Substitutions in a nanobody against an FMN-binding protein

The starting design is a 124-residue nanobody that meets its target, a pyridoxamine 5'-phosphate oxidase-related FMN-binding protein from Actinomycetes, through all three CDR loops.

Target: MTEGERDRQLQVLDVDECYRLLATEQIGRLGVNAEHYPLIFPVNFALDGTTIVIRTDTGTKLSAADHANVTFEVDQIDRGTRAGWSVLVRGLAEEVTAEHRAELVERTRASGVEPWAPGEHGHWMRLIPQQISGRRIVPGRLPPAFEPAAYP

Starting nanobody: QVQLVESGGGLVQAGGSLRLSCAASRRLSSLDAVAWFRQAPGKEREFVAKILILLDYKTYGDSVKGRFTISRDNAEYLVYLQMDSLKPEDTAVYYCAAAKRGAFEPSAEEFDYWGQGTQVTVSS

Predicted starting complex, target first:
């Protein structure tokens, strides 16, 4: 840890910046309530506008999230600077199946989510956002002998 | 395909108010964002206001912040621009625009569908 830690700042991110950060990542963490526990699953995702699309080969776990309030989190931390960001989405999850309107099914599948694990076929889920928030920790100012790294 | 039709423009005295409406041919929930832009003669198109539909998240251009309010109706087909404390500098053609996928920058390139525009003239 550097001398700049005492000047370290927490930035609250606006919604547009939260979405720009989400667009740079492909893995997030889906939080669900299943049978008395808050469960967290790493999932592949992509954005379809402001909606988050998740693809998985296991429908059973995500069926418990269908029509439920869920959370979704993505972060990136640079260990060298001990700085980074996190974005949290709260919203309603819905599995999209062939029984939904054709336009919704097409849009969901066209989002481009690629499952990393091999599987027979995917289940698709959309997280309809109700709230999004984010924060960034920026490096502090260094002593005059150093220039602080620019933090975007 | 989304069609957008603006209405509510006209001539108004400085300090007055005007409400613009943008009617969409689809439910707003099928759109990620709706925005208002304006263009005065000889100038580039300027961002005025944006709403991210699902989040009801609103942003404004610096020149109109505090005076203009973007909103939508309960029937989910109309977006409004309430313009208060109008100045002669607000004189322009006002355009409604929509995006089906993300519009996180205040730039016209983010928007896929455009209305024909409605003239607003603010006299001194």
């Amino acid at each position: 840890m550097t001398e700049g830690e005492r000047d370290r700042q927490l930035q609250v991110l606006d919604v547009d910046e939260c979405y720009r950060l989400l667009a740079t990542e492909q893995i997030g963490r889906l939080g669900v309530n299943a049978e008395h526990y808050p469960l967290i699953f790493p999932v592949n995702f992509a954005l379809d506008g402001t909606t988050i699309v998740i693809r998985t080969d296991t429908g059973t776990k995500l069926s418990a999230a269908d029509h439920a309030n869920v959370t979704f989190e993505v972060d990136q931390i640079d260990r060298g600077t001990r700085a980074g960001w996190s974005v949290l989405v709260r919203g309603l999850a819905e599995e999209v199946t062939a029984e939904h309107r054709a336009e919704l099914v097409e849009r969901t599948r066209a989002s481009g989510v690629e499952p990393w694990a091999p599987g027979e076929h995917g289940h698709w889920m959309r997280l309809i956002p109700q709230q999004i928030s984010g924060r960034r920790i920026v490096p502090g100012r260094l002593p005059p002998a150093f220039e602080p790294a620019a933090y975007p | 395909q989304v069609q957008l039709v603006e209405s509510g423009g006209g001539l108004v005295q400085a300090g007055g108010s005007l409400r613009l409406s943008c009617a969409a041919s689809r439910r707003l929930s099928s759109l990620d964002a709706v925005a208002w832009f304006r263009q005065a003669p000889g100038k580039e198109r300027e961002f005025v206001a944006k709403i991210l539909i699902l989040l009801d998240y609103k942003t404004y251009g610096d020149s109109v912040k505090g005076r203009f309010t973007i909103s939508r109706d309960n029937a989910e087909y109309l977006v409004y621009l309430q313009m208060d404390s109008l100045k002669p500098e607000d004189t322009a053609v006002y355009y409604c625009a929509a995006a089906k996928r993300g519009a996180f920058e205040p730039s016209a390139e983010e928007f896929d569908y455009w209305g024909q525009g409605t003239q607003v003239t603010v006299s001194s």

Numbering runs sequentially along each chain, with no antibody scheme. The nanobody's CDR1 rests on the target's G49–T50 loop. CDR2 spans the helix bearing V15, D16, Y19 and R20 and the strand from P129 to I132. CDR3 reaches that same helix, D48, and the helical residues E103 and R107. All structures and outcomes here are predictions, with no binding measurements behind them. Each design makes one substitution in the baseline, the best design so far.

What does K100P do in CDR3? The modelled interface deteriorates. The lysine forms a salt bridge with the target's E103 and a backbone hydrogen bond to R107, whereas the proline design has no reliable pose. Proline lacks both the charge and a backbone NH, and it constrains the loop, any of which could matter.

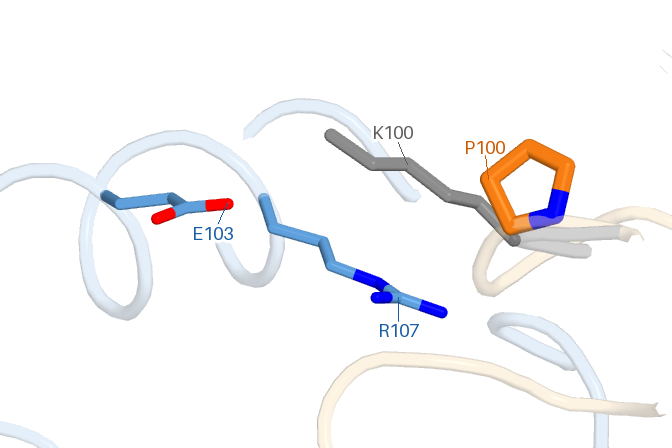
K100P laid onto the earlier pose near E103 and R107, with the old side chain gray, the new one orange and target residues blue. Only one of the repeated predictions is pictured each time, with dashes for its possible hydrogen bonds; some don't hold up in repeat predictions, and the text doesn't count them.

How does F104T, also in CDR3, fare? It is predicted to weaken binding. The phenylalanine lies against the target's D16, Y19 and T50, while its backbone hydrogen-bonds to R20. With threonine the nanobody cannot be placed with confidence, probably because a small polar group covers little of the ring's footprint.

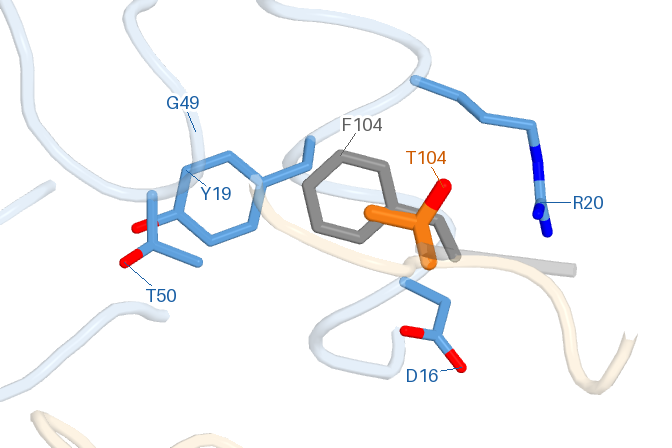
F104T beside the target's D16, Y19, R20 and T50.

What follows from L52V in CDR2? The modelled interface deteriorates. The leucine only grazes the target's V15 and D16, yet the shorter, branched valine leaves the pose uncertain. Such light contact hardly explains the loss, though leucine may help shape the loop.

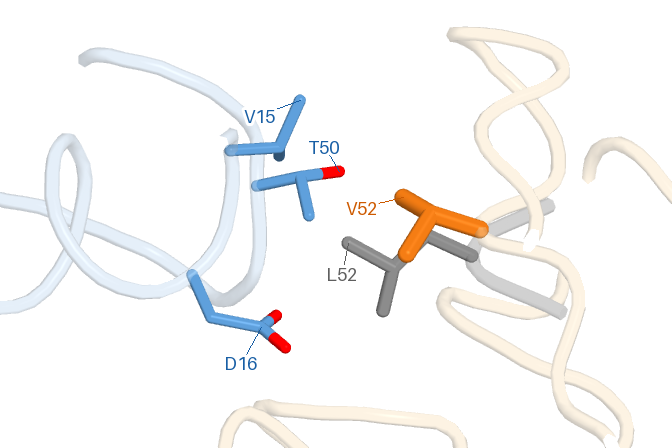
L52V with the target's V15, D16 and T50.

What about L55W, further along CDR2? This substitution is predicted to weaken binding greatly. The leucine nestles between Y19 on the target's helix and the strand residues P129, Q130, Q131 and I132. No dependable pose emerges with tryptophan, whose rigid double ring is probably too bulky for that space.

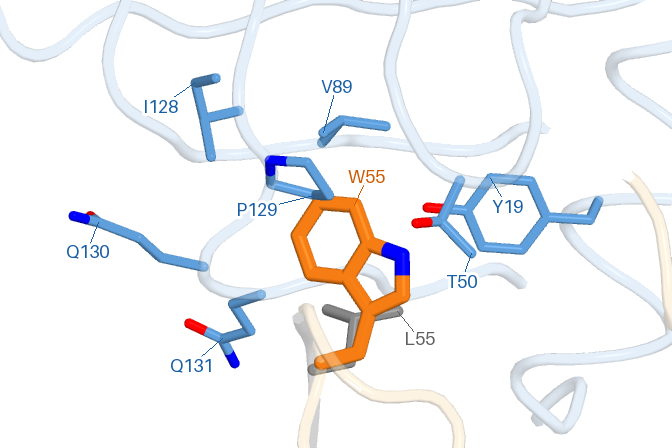
L55W laid onto the earlier pose, near the target's Y19, P129, Q130 and Q131.

What happens with E105S in CDR3? The modelled interface improves greatly, and this design becomes the baseline. The glutamate forms a salt bridge with the target's R20, which serine merely brushes, so the contacts do not explain the gain. An exposed salt bridge may repay little of the cost of stripping water from its charges, or serine may suit the loop better.

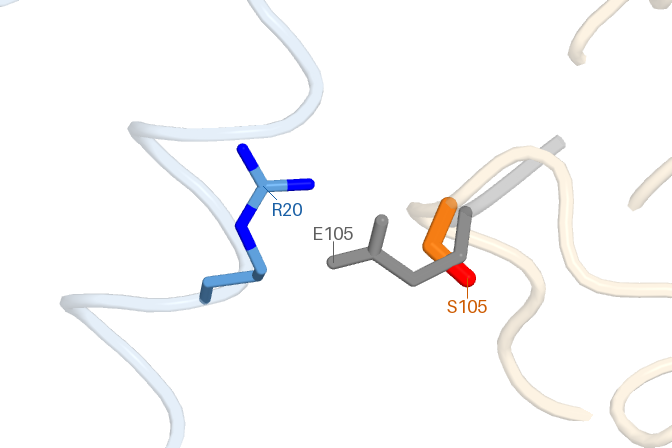
E105S next to the target's R20.

How does F111Y, late in CDR3, compare? It is predicted to strengthen binding and joins E105S in the baseline. Neither ring makes lasting contact with the target. The added hydroxyl might help settle the loop, but that is conjecture.

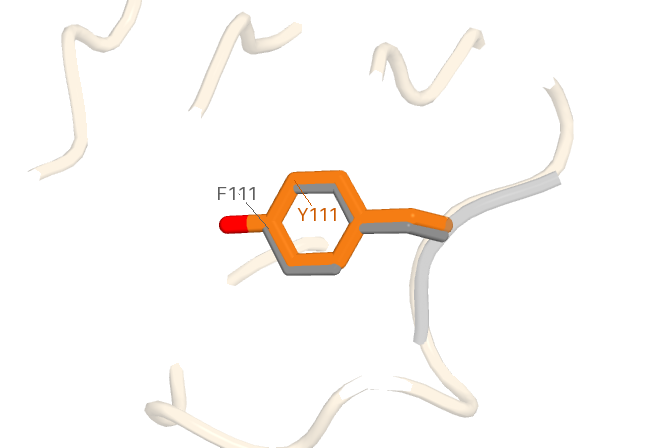
F111Y, with no target residue close enough to draw.

What comes of I53W in CDR2? The modelled interface holds about level, and the baseline keeps isoleucine. Neither side chain engages the target steadily, so the extra bulk gains no partner. The nanobody's nearby L55 loses its packing on Q131 and I132, at no evident overall cost.

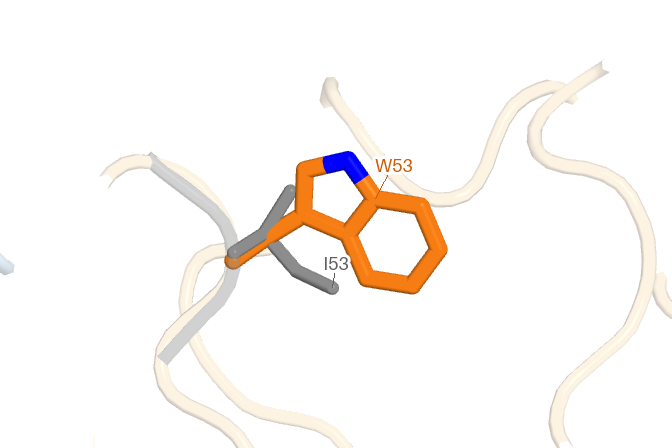
I53W, with no target residue within drawing range.

How does the design respond to R101L in CDR3? Predicted binding weakens. Arginine pairs with the target's D48, while leucine only skims D48, G49 and R107, and the nanobody's L54 also loses its packing on P129. A hydrocarbon side chain offers the aspartate no countercharge, which probably accounts for the decline.

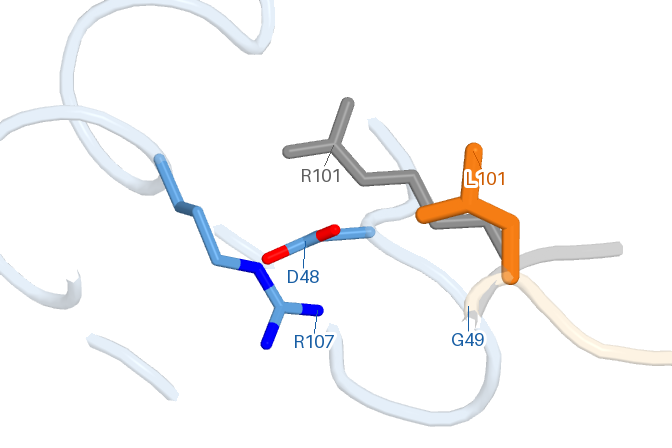
R101L near the target's D48, G49 and R107.

What is the effect of L55M? The modelled interface deteriorates. Methionine keeps leucine's contacts with the target's Y19, P129, Q131 and I132, but trades Q130 for V15. The L54 contact with P129 goes too, as does a salt bridge that the baseline now makes from its CDR1 residue R26 to the target's E103. Taken with tryptophan, this suggests that the site favors leucine's compact shape beyond simple hydrophobicity.

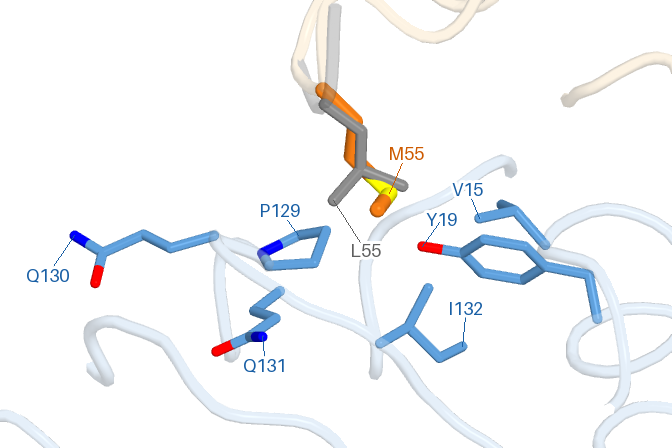
L55M among the target's V15, Y19 and P129 to I132.

Where does F104L lead? The modelled interface deteriorates sharply. Leucine still packs on the target's Y19, but the contacts with D16 and T50 and the backbone hydrogen bond to R20 are gone. A new contact between the nanobody's L54 and the target's I128 does not compensate. Leucine seems unable to span the surface that the flat ring covers.

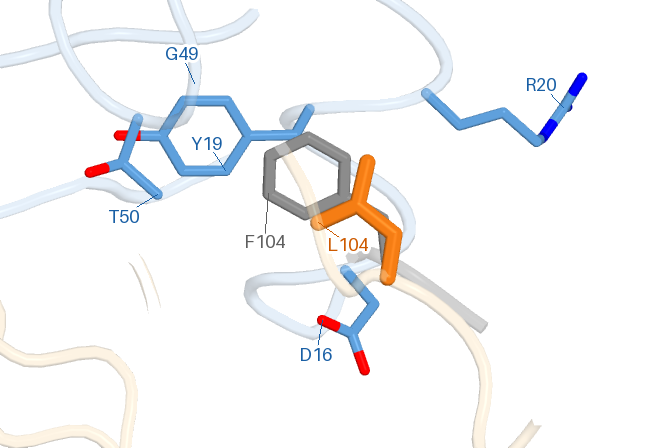
F104L with the target's D16, Y19, R20 and T50.

What does A108P bring to CDR3? Predicted binding is essentially unchanged, and alanine stays. Neither residue has a steady partner on the target, and the loop appears to tolerate proline here. The bridge from the nanobody's R26 to E103 disappears, suggesting that this pair is dispensable.

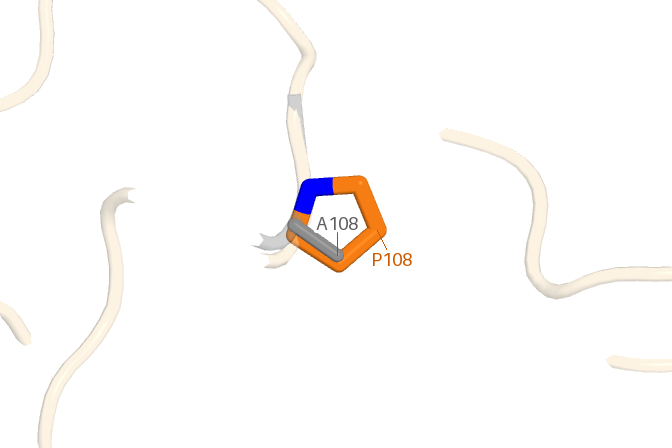
A108P, with no target residue near enough to show.

How does Y57L in CDR2 turn out? It is predicted to weaken binding severely. Tyrosine packs against V15 on the target's helix, and with leucine the placement of the nanobody becomes unreliable. The ring's reach and broad face may be needed to cover that valine, although a role for the hydroxyl cannot be excluded.

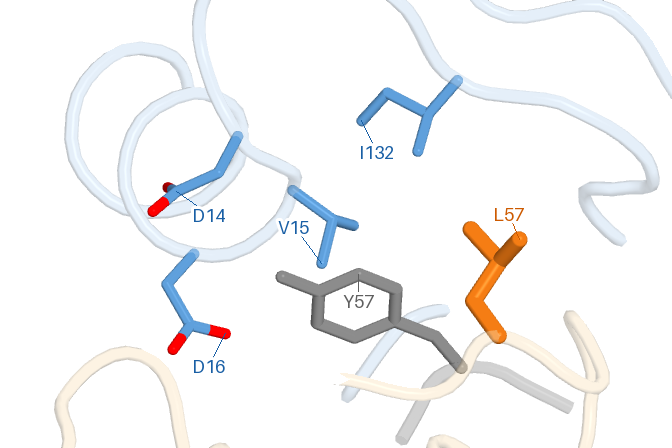
Y57L near the target's D14, V15, D16 and I132.

And F104E? The modelled interface deteriorates greatly. Phenylalanine's seat on the target's D16, Y19 and T50 gives way to an uncertain pose. Glutamate could in principle pair with R20, but it removes the ring and brings negative charge near D16, both plausible costs.

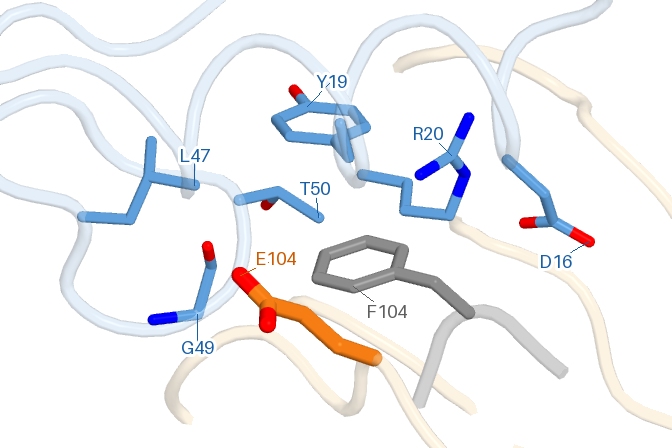
F104E beside the target's D16, Y19, R20 and T50.

What does R101I do? Predicted binding weakens substantially. The salt bridge to the target's D48 is lost, isoleucine makes only glancing contact with G49, and the nanobody's R26 parts from E103. As with leucine, the missing charge is the likely cause, and branching close to the backbone may add to the penalty.

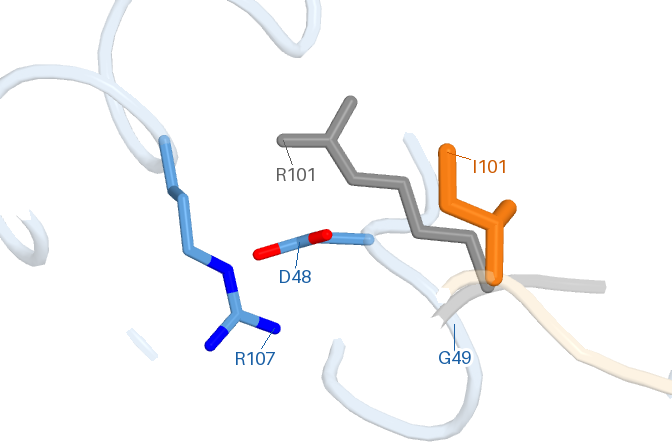
R101I with the target's D48, G49 and R107.

How about F104V? The modelled interface deteriorates steeply. Where phenylalanine links the target's helix to T50, valine yields no trustworthy pose. It resembles threonine in size but is nonpolar, so polarity alone is unlikely to explain the losses at this position.

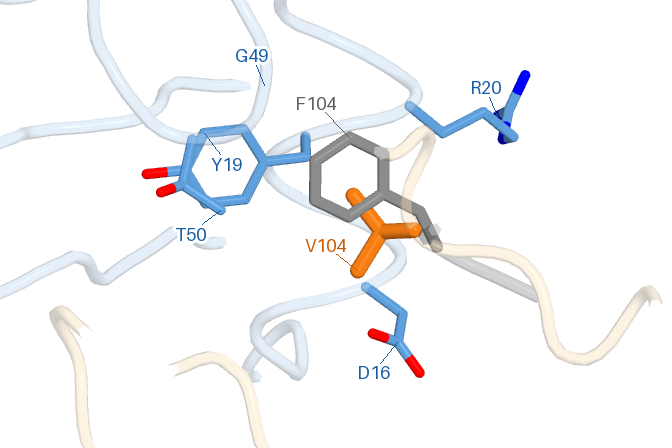
F104V near the target's D16, Y19, R20 and T50.

What results from F104I? It is predicted to weaken binding by a wide margin. Like leucine, isoleucine retains only Y19 of phenylalanine's target partners. The nanobody's L54 picks up I128, while its R26 loses E103. The pattern points to a need for the size and flatness of an aromatic ring.

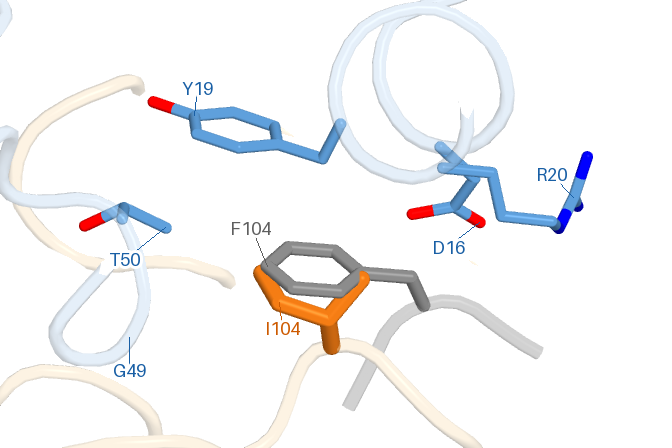
F104I against the target's D16, Y19, R20 and T50.

How does L52T fare? The modelled interface deteriorates heavily. In this baseline the leucine packs on the target's T50, and with threonine no pose is convincing. Threonine and valine are both shorter and branch near the backbone, so leucine's reach or its effect on loop shape may be what matters.

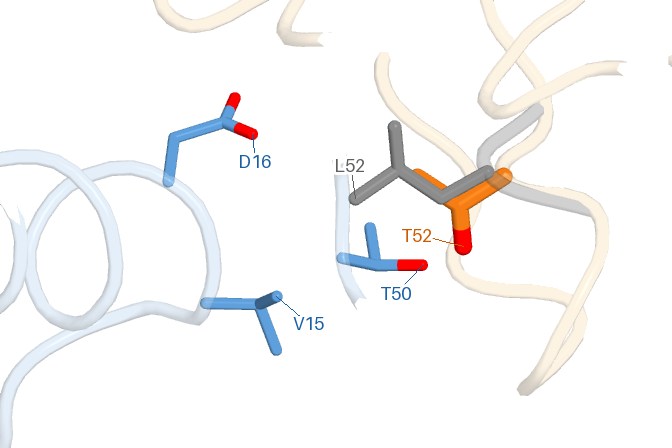
L52T laid onto the earlier pose, with the target's V15, D16 and T50.

The best design overall carries E105S and F111Y. It is predicted to bind far more strongly than the start, and its modelled interface is of moderate confidence.

Final nanobody: QVQLVESGGGLVQAGGSLRLSCAASRRLSSLDAVAWFRQAPGKEREFVAKILILLDYKTYGDSVKGRFTISRDNAEYLVYLQMDSLKPEDTAVYYCAAAKRGAFSPSAEEYDYWGQGTQVTVSS

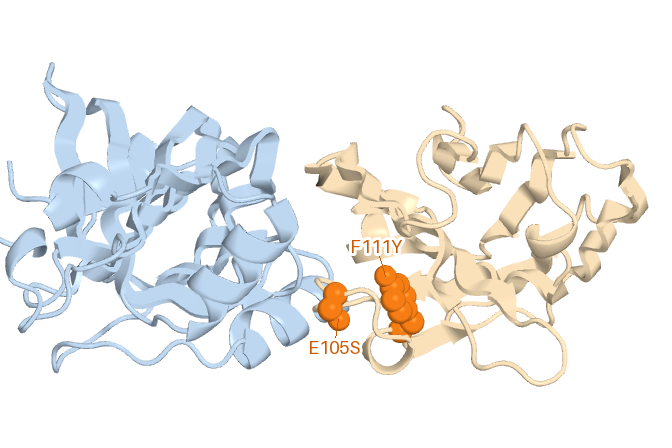
The final complex, with the target pale blue, the nanobody pale orange and the side chains at 105 and 111 as orange spheres.

What does this target want from a binder? The predictions favor nonpolar side chains of particular shapes around its V15–R20 helix and the neighboring loop and strand. On the nanobody, that means phenylalanine at 104 across D16, Y19 and T50, leucine at 55 between Y19 and the P129–I132 strand, tyrosine at 57 on V15, and leucine at 52 against T50.

The predictions also favor arginine at 101 opposite the target's D48, and lysine over proline at 100, whose backbone bond to R107 persists in the final design although its bridge to E103 does not. The nanobody's D32 hydrogen-bonds to T50, K50 pairs with D16 and L54 packs on P129, but these positions are untested. Serine at 105 and tyrosine at 111 are preferred despite little or no target contact, while 53 and 108 each tolerate the one substitution tried.

By these predictions, the things to avoid are removing the rings at 104 and 57, shortening 52, enlarging or reshaping 55, and making 101 hydrophobic. A salt bridge should not be kept on principle, since the largest modelled gain comes with giving up the one to R20.